The target was the TfoX N-terminal domain-containing protein from Burkholderia.

Target sequence: MSWQAEKAHGEEIAYRLAPLGKVEVARFFSGAAMRLDGVMFGFMSRGSLFLRVDDVNRPAFVAAGMGPFSYERPTRTVALEGYYETPADVLEDAGALFDWCRGAYRAALLAGVPKRKAKAVVKPASKPASKRTAKPVAKPAAKSPPKRNKI

Starting antibody Fv, with heavy (H:) and light (L:) chains each numbered sequentially: VH: QVQLVQSGPEVKKPGASVKVSCKASGYTFTDYYISWVRQAPGQGLEWLGWIVDTLRMTNYAQKFQGRVTMTTDTSTSTASMELRSLRSDDTAVYYCARGPLFIEQLENLKNGDEANPWGQGTLVTVSS VL: DIQMTQSPVSLSASVGDRVTITCRASQSIYDELNWYQQKPGRAPKLLIYYATKLVTGGPSRFSGRGSETEFSLTISSLQPEDFATYYCQQNDGWSHTFGQGTKLEIK

The two are predicted to dock like this:
């Protein structure tokens, strides 16, 4: 997935998030980070927005049938449990997008306040597989650029 | 000045574990990621994984998944890498290196030596 | 995993020569490629990031080109300090695979 494609999509979302504040789109590894006041609350990858979650906001993502950012390895799918895919209907609704991004921003702020050693990865071999096998997600890499409706 | 100082050399037997530490100074530890790379004698560079403390994220090379654990301690600005179930072909120099989270961290540098600082390396020898 | 193949494996050249080292990815990595220089007994040093961008203060005789699957590092006029081993590294996605290296030796 090209940085230029991810940047363009992120900027479109940042424009729609103006009520939240000045959201910056920054190059982050091979994707585009969404930052507010220097704090990354999500990132663009494979045409989707992945938002920071914690125990407070994760249930809404799960209820919408969304899962964590994942990629394929030859032996298994690896998941990053701190970031969940945003439902398409949330992306299309300005009010919902604002609420979910505000929740992600809160989660990102709280993640920067250490209380004990950070947890980096959920154990992949022993994770109950109901969500992951139900979504063994063949998204090892982005297949197509995000849709862009204007320039 | 930016520095990454690693723990001293280790000699281990097959089946043991090793933990290599990397203490960072001269920059805000949480603004960058730490990558771990090894080099066996006479061989090329091999990436083991990275850790991003502020995002609570790690990613390990497939070859090491299940055998490696990377951690950070923000209060001491220290990254650590533990490799378990050692084999003789794990004999190598292990490096930590700092990488940028954002491209502007490379574009705004006054001193290019701070673009990608590496530790001095830690020799780990695994022999019977 | 993305395989990175460097060519040549080794190269002999004289001071003042123009040399080019190539790196091929097994799938598109766009511009997500770094070049490193390593001298014996030393840690590698970053020269080029994002395929074409020279690290601040790096020697202008080094340049990177390419995108997608084909990349090259060119040294326009070799200096004595340039004899080293050079590595490409992809960082597309979440893994950061290195090429096998190209040793540049004095002729």
């Amino acid at each position: 997935m090209s940085w230029q494609a991810e940047k363009a999509h992120g900027e479109e979302i940042a424009y729609r998030l103006a009520p939240l504040g000045k959201v910056e789109v920054a190059r982050f590894f091979s994707g585009a980070a969404m930052r507010l006041d220097g704090v990354m609350f999500g990132f663009m990858s494979r045409g989707s927005l992945f938002l920071r979650v914690d125990d407070v906001n994760r249930p809404a993502f799960v209820a919408a049938g969304m899962g964590p950012f994942s990629y394929e390895r030859p032996t298994r799918t690896v998941a990053l449990e701190g970031y969940y895919e945003t439902p398409a209907d949330v992306l299309e609704d300005a009010g919902a997008l604002f609420d979910w991004c505000r929740g992600a921003y809160r989660a990102a702020l709280l993640a920067g306040v250490p209380k004990r050693k950070a947890k980096a990865v959920v154990k992949p071999a022993s994770k109950p597989a109901s969500k992951r096998t139900a979504k063994p997600v063949a998204k090892p890499a982005a297949k197509s650029p995000p849709k862009r409706n204007k320039i | 000045q930016v520095q990454l100082v690693q723990s001293g050399p280790e000699v281990k037997k097959p089946g043991a574990s090793v933990k290599v530490s990397c203490k960072a100074s001269g920059y805000t530890f949480t603004d960058y990621y730490i990558s771990w790379v090894r080099q066996a004698p006479g061989q090329g560079l091999e990436w083991l994984g990275w850790i991003v403390d502020t995002l609570r994220m790690t990613n390990y090379a497939q070859k090491f998944q299940g055998r490696v654990t990377m951690t950070t301690d923000t209060s001491t600005s220290t990254a650590s890498m533990e490799l378990r179930s050692l084999r003789s072909d794990d004999t190598a120099v292990y490096y930590c290196a700092r990488g940028p989270l954002f491209i502007e961290q490379l574009e705004n540098l006054k001193n290019g030596d701070e673009a990608n600082p590496w530790g001095q390396g830690t020799l780990v020898t695994v022999s019977s | 995993d993305i395989q990175m193949t460097q060519s040549p494996v080794s190269l002999s050249a004289s001071v003042g020569d123009r040399v080019t080292i190539t790196c091929r990815a097994s799938q598109s990595i766009y511009d997500e490629l770094n070049w490193y220089q390593q001298k014996p007994g030393r840690a590698p040093k970053l020269l080029i990031y994002y395929a074409t961008k020279l690290v601040t203060g790096g020697p202008s005789r080094f340049s990177g080109r390419g995108s997608e699957t084909e990349f090259s590092l060119t040294i326009s006029s070799l200096q004595p300090e340039d004899f080293a081993t050079y590595y490409c590294q992809q960082n597309d996605g979440w893994s950061h695979t290195f090429g096998q290296g190209t040793k540049l030796e004095i002729k």

All structures were computer models, and every effect on binding was predicted from them rather than measured.

## Candidate 1

The first candidate combined H:E104Y, L:Y30F and L:Y50K, and its predicted affinity was lower than that of the starting design. The mutations removed a negative charge from CDR-H3, took a hydroxyl from CDR-L1 and replaced an aromatic ring in CDR-L2 with a positive charge. Neither antibody could be placed reliably on the target, so the loss could not be traced to contacts. The starting design remained the running best.

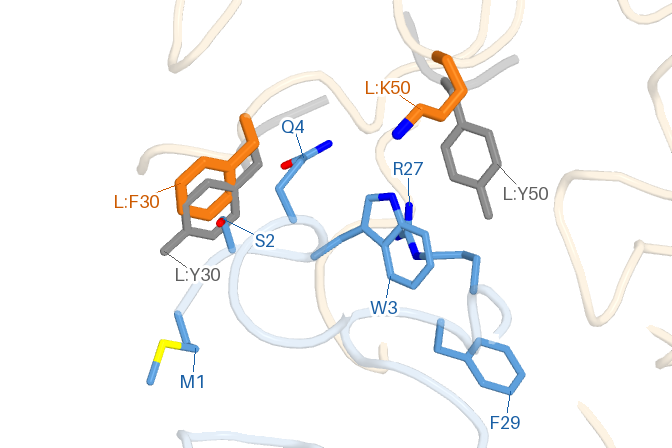
L:Y30F and L:Y50K near target M1, W3, R27 and F29, with old side chains in gray, new ones in orange and target residues in blue. Dashes in these pictures mark polar contacts in a single prediction; the description keeps to bonds found in a majority of the models.

## Candidate 2

H:F102M was tried alone, and the predicted effect was negative. Methionine kept this CDR-H3 position hydrophobic but substituted a flexible chain for a flat ring. The result suggested that the ring itself was useful, although the binding mode was too uncertain to show why. The mutation was dropped.

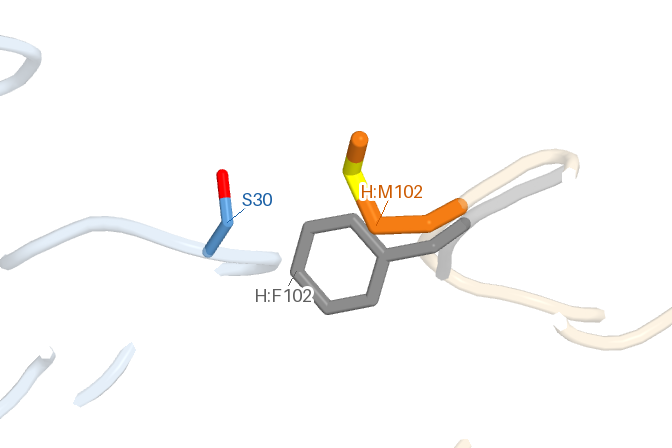
H:F102M near target S30, with the earlier binder superimposed on the new pose.

## Candidate 3

With H:T58I, predicted binding was improved. The antibody now adopted a well-defined position on the target, yet the new CDR-H2 isoleucine made no consistent contact there. Exchanging a hydroxyl-bearing side chain for a larger, nonpolar one may have influenced the loop's conformation, but the contacts did not explain the gain. This candidate became the running best.

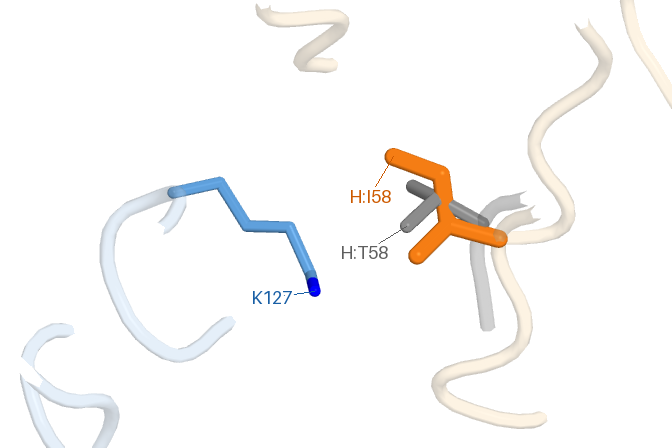
H:T58I and target K127, with the earlier binder overlaid on the new pose.

## Candidate 4

Together, H:Y33F, H:R56K and H:F102T produced a large predicted loss. In the running best, H:Y33 in CDR-H1 had no persistent partner, and H:R56 in CDR-H2 lay near the similarly charged target R52. H:F102, by contrast, rested against target A26, F28, A33 and R35.

The variant had no dependable binding mode and was discarded. A small, polar threonine would cover the phenylalanine's site poorly, making H:F102T the likeliest cause, though its effect was not separated from those of the two conservative mutations.

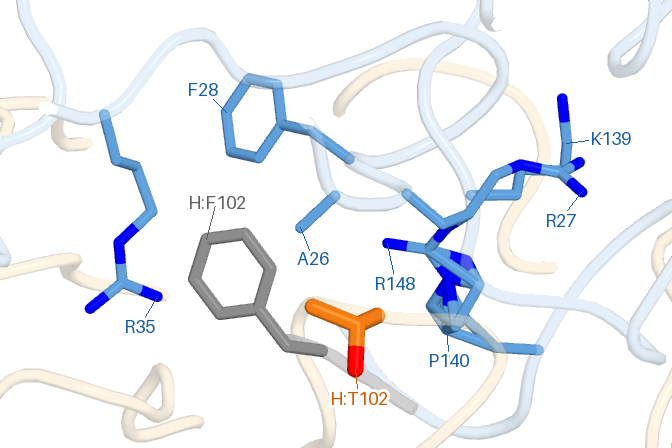
H:F102T among target residues including A26, R27, F28 and R35.

## Candidate 5

The candidate carrying H:I103E and L:W94F was expected to be a stronger binder. In CDR-H3, H:I103 had only grazed target R27, whereas the glutamate lay against it and formed a backbone-to-backbone hydrogen bond. An acidic residue is compatible with a neighbouring arginine, but that bond did not involve its carboxylate. In CDR-L3, the smaller ring of L:F94 retained the tryptophan's contacts with target F69, Y71 and L80.

The antibody also bound in a different orientation, and neither mutation could be credited alone. Both were carried forward.

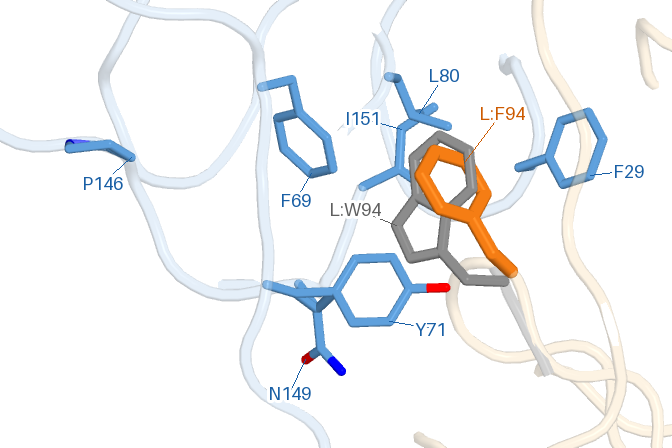
L:W94F beside target F29, F69, Y71 and L80.

## Candidate 6

L:Y30H left predicted binding essentially unchanged. The tyrosine had leaned on target M1 and hydrogen-bonded to its backbone, while the histidine met target S2 in a shifted complex. One contact at the target's N-terminus was apparently about as useful as the other. The running best kept L:Y30.

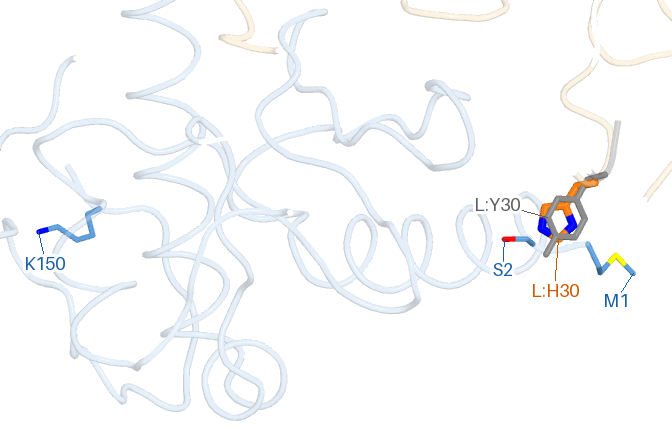
L:Y30H with target M1, S2 and K150.

## Candidate 7

Introducing H:D31N, H:V52D and L:H96F gave a predicted gain. Neither heavy-chain position, in CDR-H1 and CDR-H2 respectively, engaged the target consistently before or after mutation. In CDR-L3, a glancing contact of L:H96 with target F29 gave way to an equally marginal one between L:F96 and target K147.

The clearer changes occurred elsewhere as the antibody moved. A backbone hydrogen bond involving framework residue H:Y60 switched from target R73 to R76, and H:Q62 left target P74 to contact and hydrogen-bond with T75. Meanwhile, H:L101 lost its packing against target F28. The benefit may therefore have been indirect, and all three mutations entered the running best without their contributions being resolved.

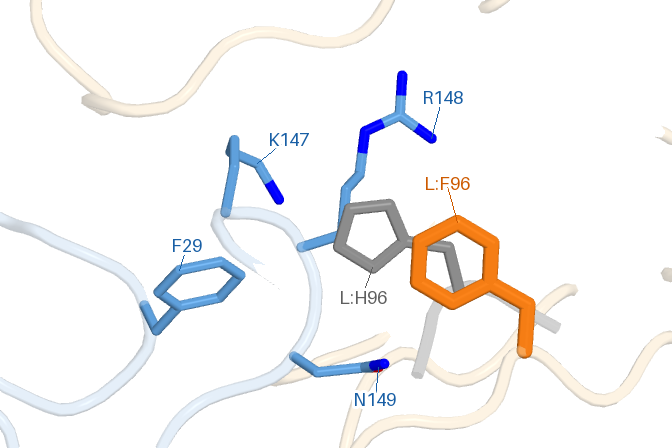
L:H96F with target F29, K147, R148 and N149.

## Candidate 8

After L:E32W and L:D92H, predicted affinity was much lower. Both original residues had made only light contacts, L:E32 in CDR-L1 with target R27, F29, S30 and R148, and L:D92 in CDR-L3 with target R148 and N149. The tryptophan settled against target F29 and I151, while the histidine brushed S30 and I151.

The complex shifted as well: H:Y60 returned to target R73, H:Q62 returned to target P74, and H:N59 gained a hydrogen bond to target R73. Removing two carboxylates near target arginines plausibly cost more than the added hydrophobic contact supplied. Neither mutation was retained.

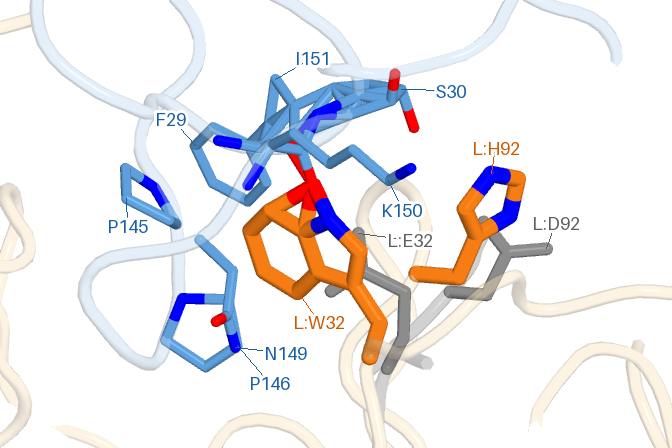
L:E32W and L:D92H near target F29, S30, N149 and I151.

## Candidate 9

The single mutation H:E104A had a strongly negative predicted effect. The glutamate had formed a salt bridge with target R35, which the methyl group of alanine could not reproduce, and the variant no longer had a well-defined position on the target. Because nothing else was mutated, the result pointed to this charge pair as an anchor of the interface. The running best was unchanged.

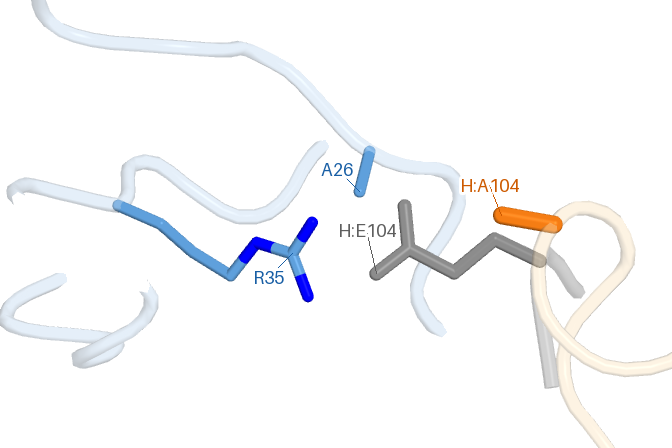
H:E104A beside target A26 and R35, with the variant superimposed on the earlier design's pose.

## Candidate 10

When H:I58R was paired with L:F94H, predicted binding was sharply reduced. H:R58, like the isoleucine before it, had no stable target contact. L:F94 had packed against target F69 and Y71, but the more polar histidine kept only Y71. As the antibody shifted, H:L55 lost contact with target Y83 and L:G93 lost a backbone hydrogen bond to target R73.

Poorer aromatic packing was one possible cause, and losing the indirect benefit of H:I58 was another. The pair was set aside.

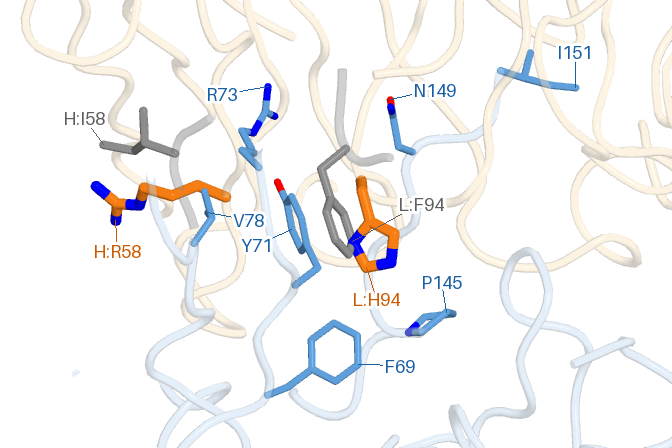
L:F94H and H:I58R with target F69, Y71, R73 and V78.

## Candidate 11

H:E104D resulted in higher predicted affinity. Aspartate preserved the salt bridge with target R35 on a side chain one methylene shorter. The antibody moved, giving up the packing of H:Q62 against target T75 and the backbone hydrogen bond between L:G93 and target R73, so the contacts alone did not account for the gain. A shorter, less flexible side chain may have held the charge pair at a lower entropic cost. H:D104 was adopted into the running best.

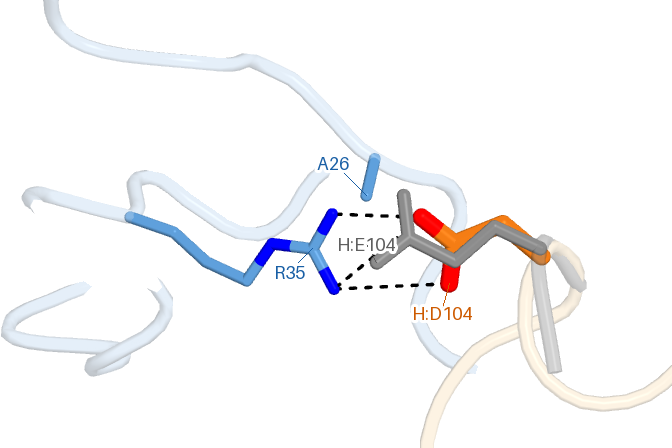
H:E104D next to target A26 and R35.

## Candidate 12

The combination of H:D104S and L:Y50Q was expected to make a far weaker binder. Serine removed the charge that had paired with target R35. Glutamine replaced a tyrosine that had lain against target R27 and hydrogen-bonded to the backbone of target F29. No reliable complex emerged, and the candidate was rejected. Given the result for H:E104A, the missing carboxylate could have been sufficient, leaving the cost of L:Y50Q uncertain.

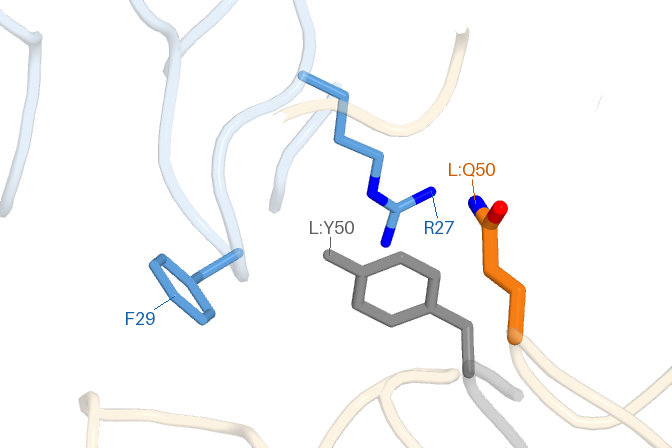
L:Y50Q with target R27 and F29.

## Candidate 13

H:F102T, H:D104Y and L:F96W jointly brought a large predicted loss. In the running best, H:F102 covered target F28, A33, R35 and M40, H:D104 paired with target R35, and L:F96 had come to rest against target F29. The variant could not be positioned with confidence and was not kept. Removing both the ring and the charge that engaged R35 probably undermined CDR-H3, obscuring whether the bulkier tryptophan could be accommodated.

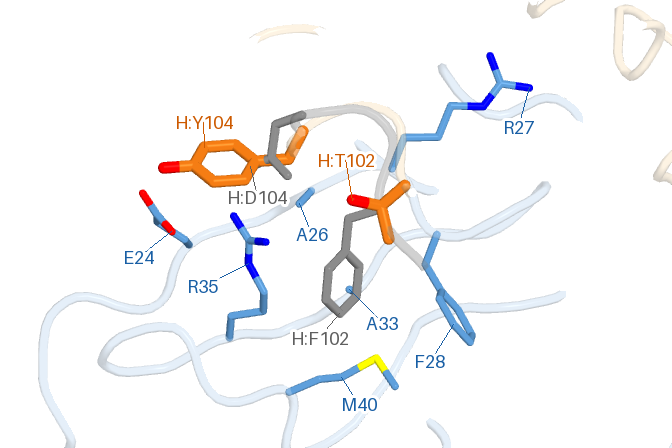
H:F102T and H:D104Y near target F28, A33, R35 and M40, with the variant overlaid on the earlier design's pose.

## Candidate 14

For H:F102E, L:Q27M and L:G93W, the predicted effect was strongly negative. Beforehand, L:Q27 in CDR-L1 had no regular target contact, and L:G93 in CDR-L3 only skimmed target Y71 and R73. The variant's binding mode was unresolved, so explanations rested on the earlier complex. Glutamate in place of H:F102 would bring a charge onto a largely nonpolar patch, despite the nearby target R35, and tryptophan in place of glycine could crowd or distort CDR-L3. None of the mutations was carried forward.

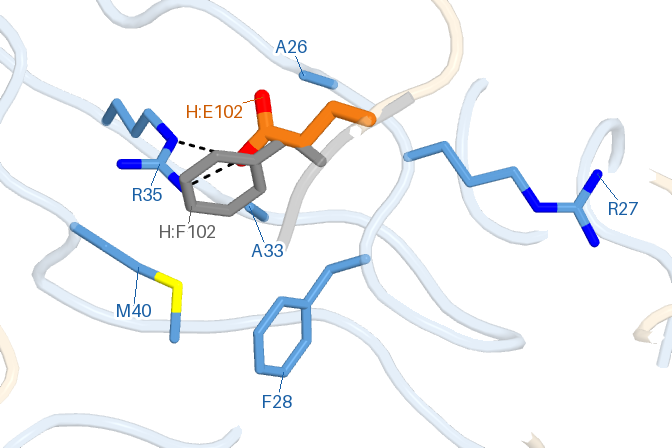
H:F102E among target A26, R27, F28, A33, R35 and M40.

## Candidate 15

With H:L55I, L:D31G and L:Y50F, predicted binding was greatly reduced. H:L55 in CDR-H2 had packed against target F28 and Y83, and L:D31 in CDR-L1 had formed a salt bridge with target R27. L:Y50 had also contacted R27 while bonding to the backbone of target F29.

The mutations altered the leucine's branching and removed both the carboxylate and the tyrosine hydroxyl. Any of these could have mattered, but the variant gave no trustworthy geometry with which to distinguish them. The running best stood.

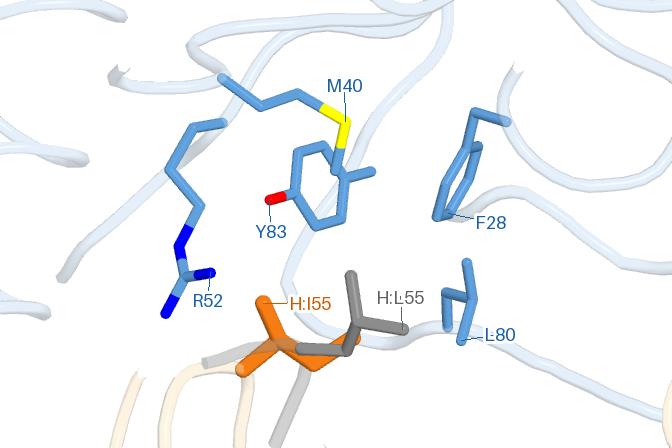
H:L55I near target F28, M40, R52, L80 and Y83, with the variant placed on the earlier design's pose.

## Candidate 16

H:W50F and L:S95L together yielded a predicted gain. In CDR-H2, the tryptophan's faint contact with target F29 disappeared on mutation to phenylalanine. In CDR-L3, the serine's hydrogen bond to target R76 was replaced by leucine packing against target R73, R76 and V78. Elsewhere, L:E32 lost a salt bridge with target R27.

Arginine has a nonpolar stem beneath its charged tip, so these arginines and the valine could offer leucine a hydrophobic surface. That packing plausibly outweighed the lost polar interactions, although H:W50F may also have contributed. Both mutations were kept.

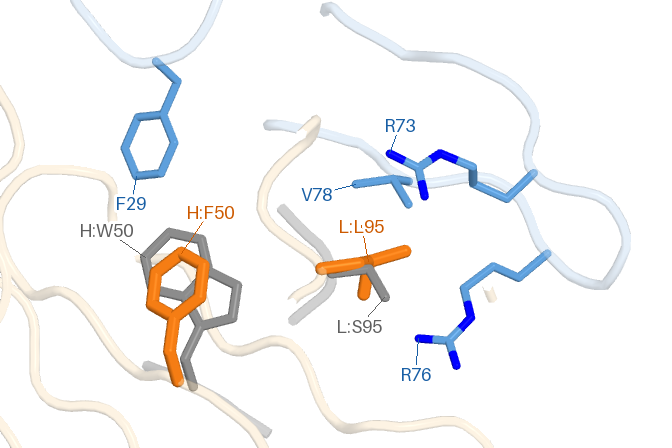
L:S95L and H:W50F with target F29, R73, R76 and V78.

## The final design and the target's preferences

Candidate 16 was the best design overall, with much higher predicted affinity than the starting antibody. It carried H:D31N, H:W50F, H:V52D, H:T58I, H:I103E, H:E104D, L:W94F, L:S95L and L:H96F.

Final sequence: VH: QVQLVQSGPEVKKPGASVKVSCKASGYTFTNYYISWVRQAPGQGLEWLGFIDDTLRMINYAQKFQGRVTMTTDTSTSTASMELRSLRSDDTAVYYCARGPLFEDQLENLKNGDEANPWGQGTLVTVSS VL: DIQMTQSPVSLSASVGDRVTITCRASQSIYDELNWYQQKPGRAPKLLIYYATKLVTGGPSRFSGRGSETEFSLTISSLQPEDFATYYCQQNDGFLFTFGQGTKLEIK

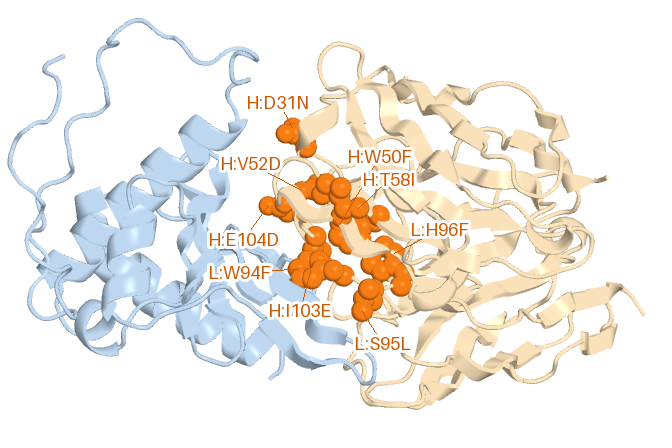
The final complex, with the target in pale blue, the binder in pale orange and side chains that differ from the starting design as orange spheres.

The predictions most clearly favored an aromatic ring and a short acidic side chain in CDR-H3: H:F102 against target F28, A33, R35 and M40, and H:D104 paired with R35. Single mutations supported both choices, as they did H:I58, which made no consistent target contact. Between the two CDR-H3 anchors, H:E103 bonded to target R27 through the backbone.

Support for the remaining preferences came from combined mutations and the final model. These favored hydrophobic side chains at H:L55 and L:F94 against target F28 and L80, aromatic rings at H:Y33, L:F94 and L:F96 around target F29, and leucine at L:95 against target R73, R76 and V78. Acidic residues complemented the surrounding arginines, with L:D31, L:D92 and L:D1 pairing with target R27, R73 and R76, respectively, while L:Y50 lay against R27.

Above all, the predictions argued against neutralizing H:D104 or replacing the ring of H:F102 with a flexible or polar side chain. More tentatively, they disfavored removing light-chain carboxylates near target arginines, replacing L:Y50, or making L:F94 more polar.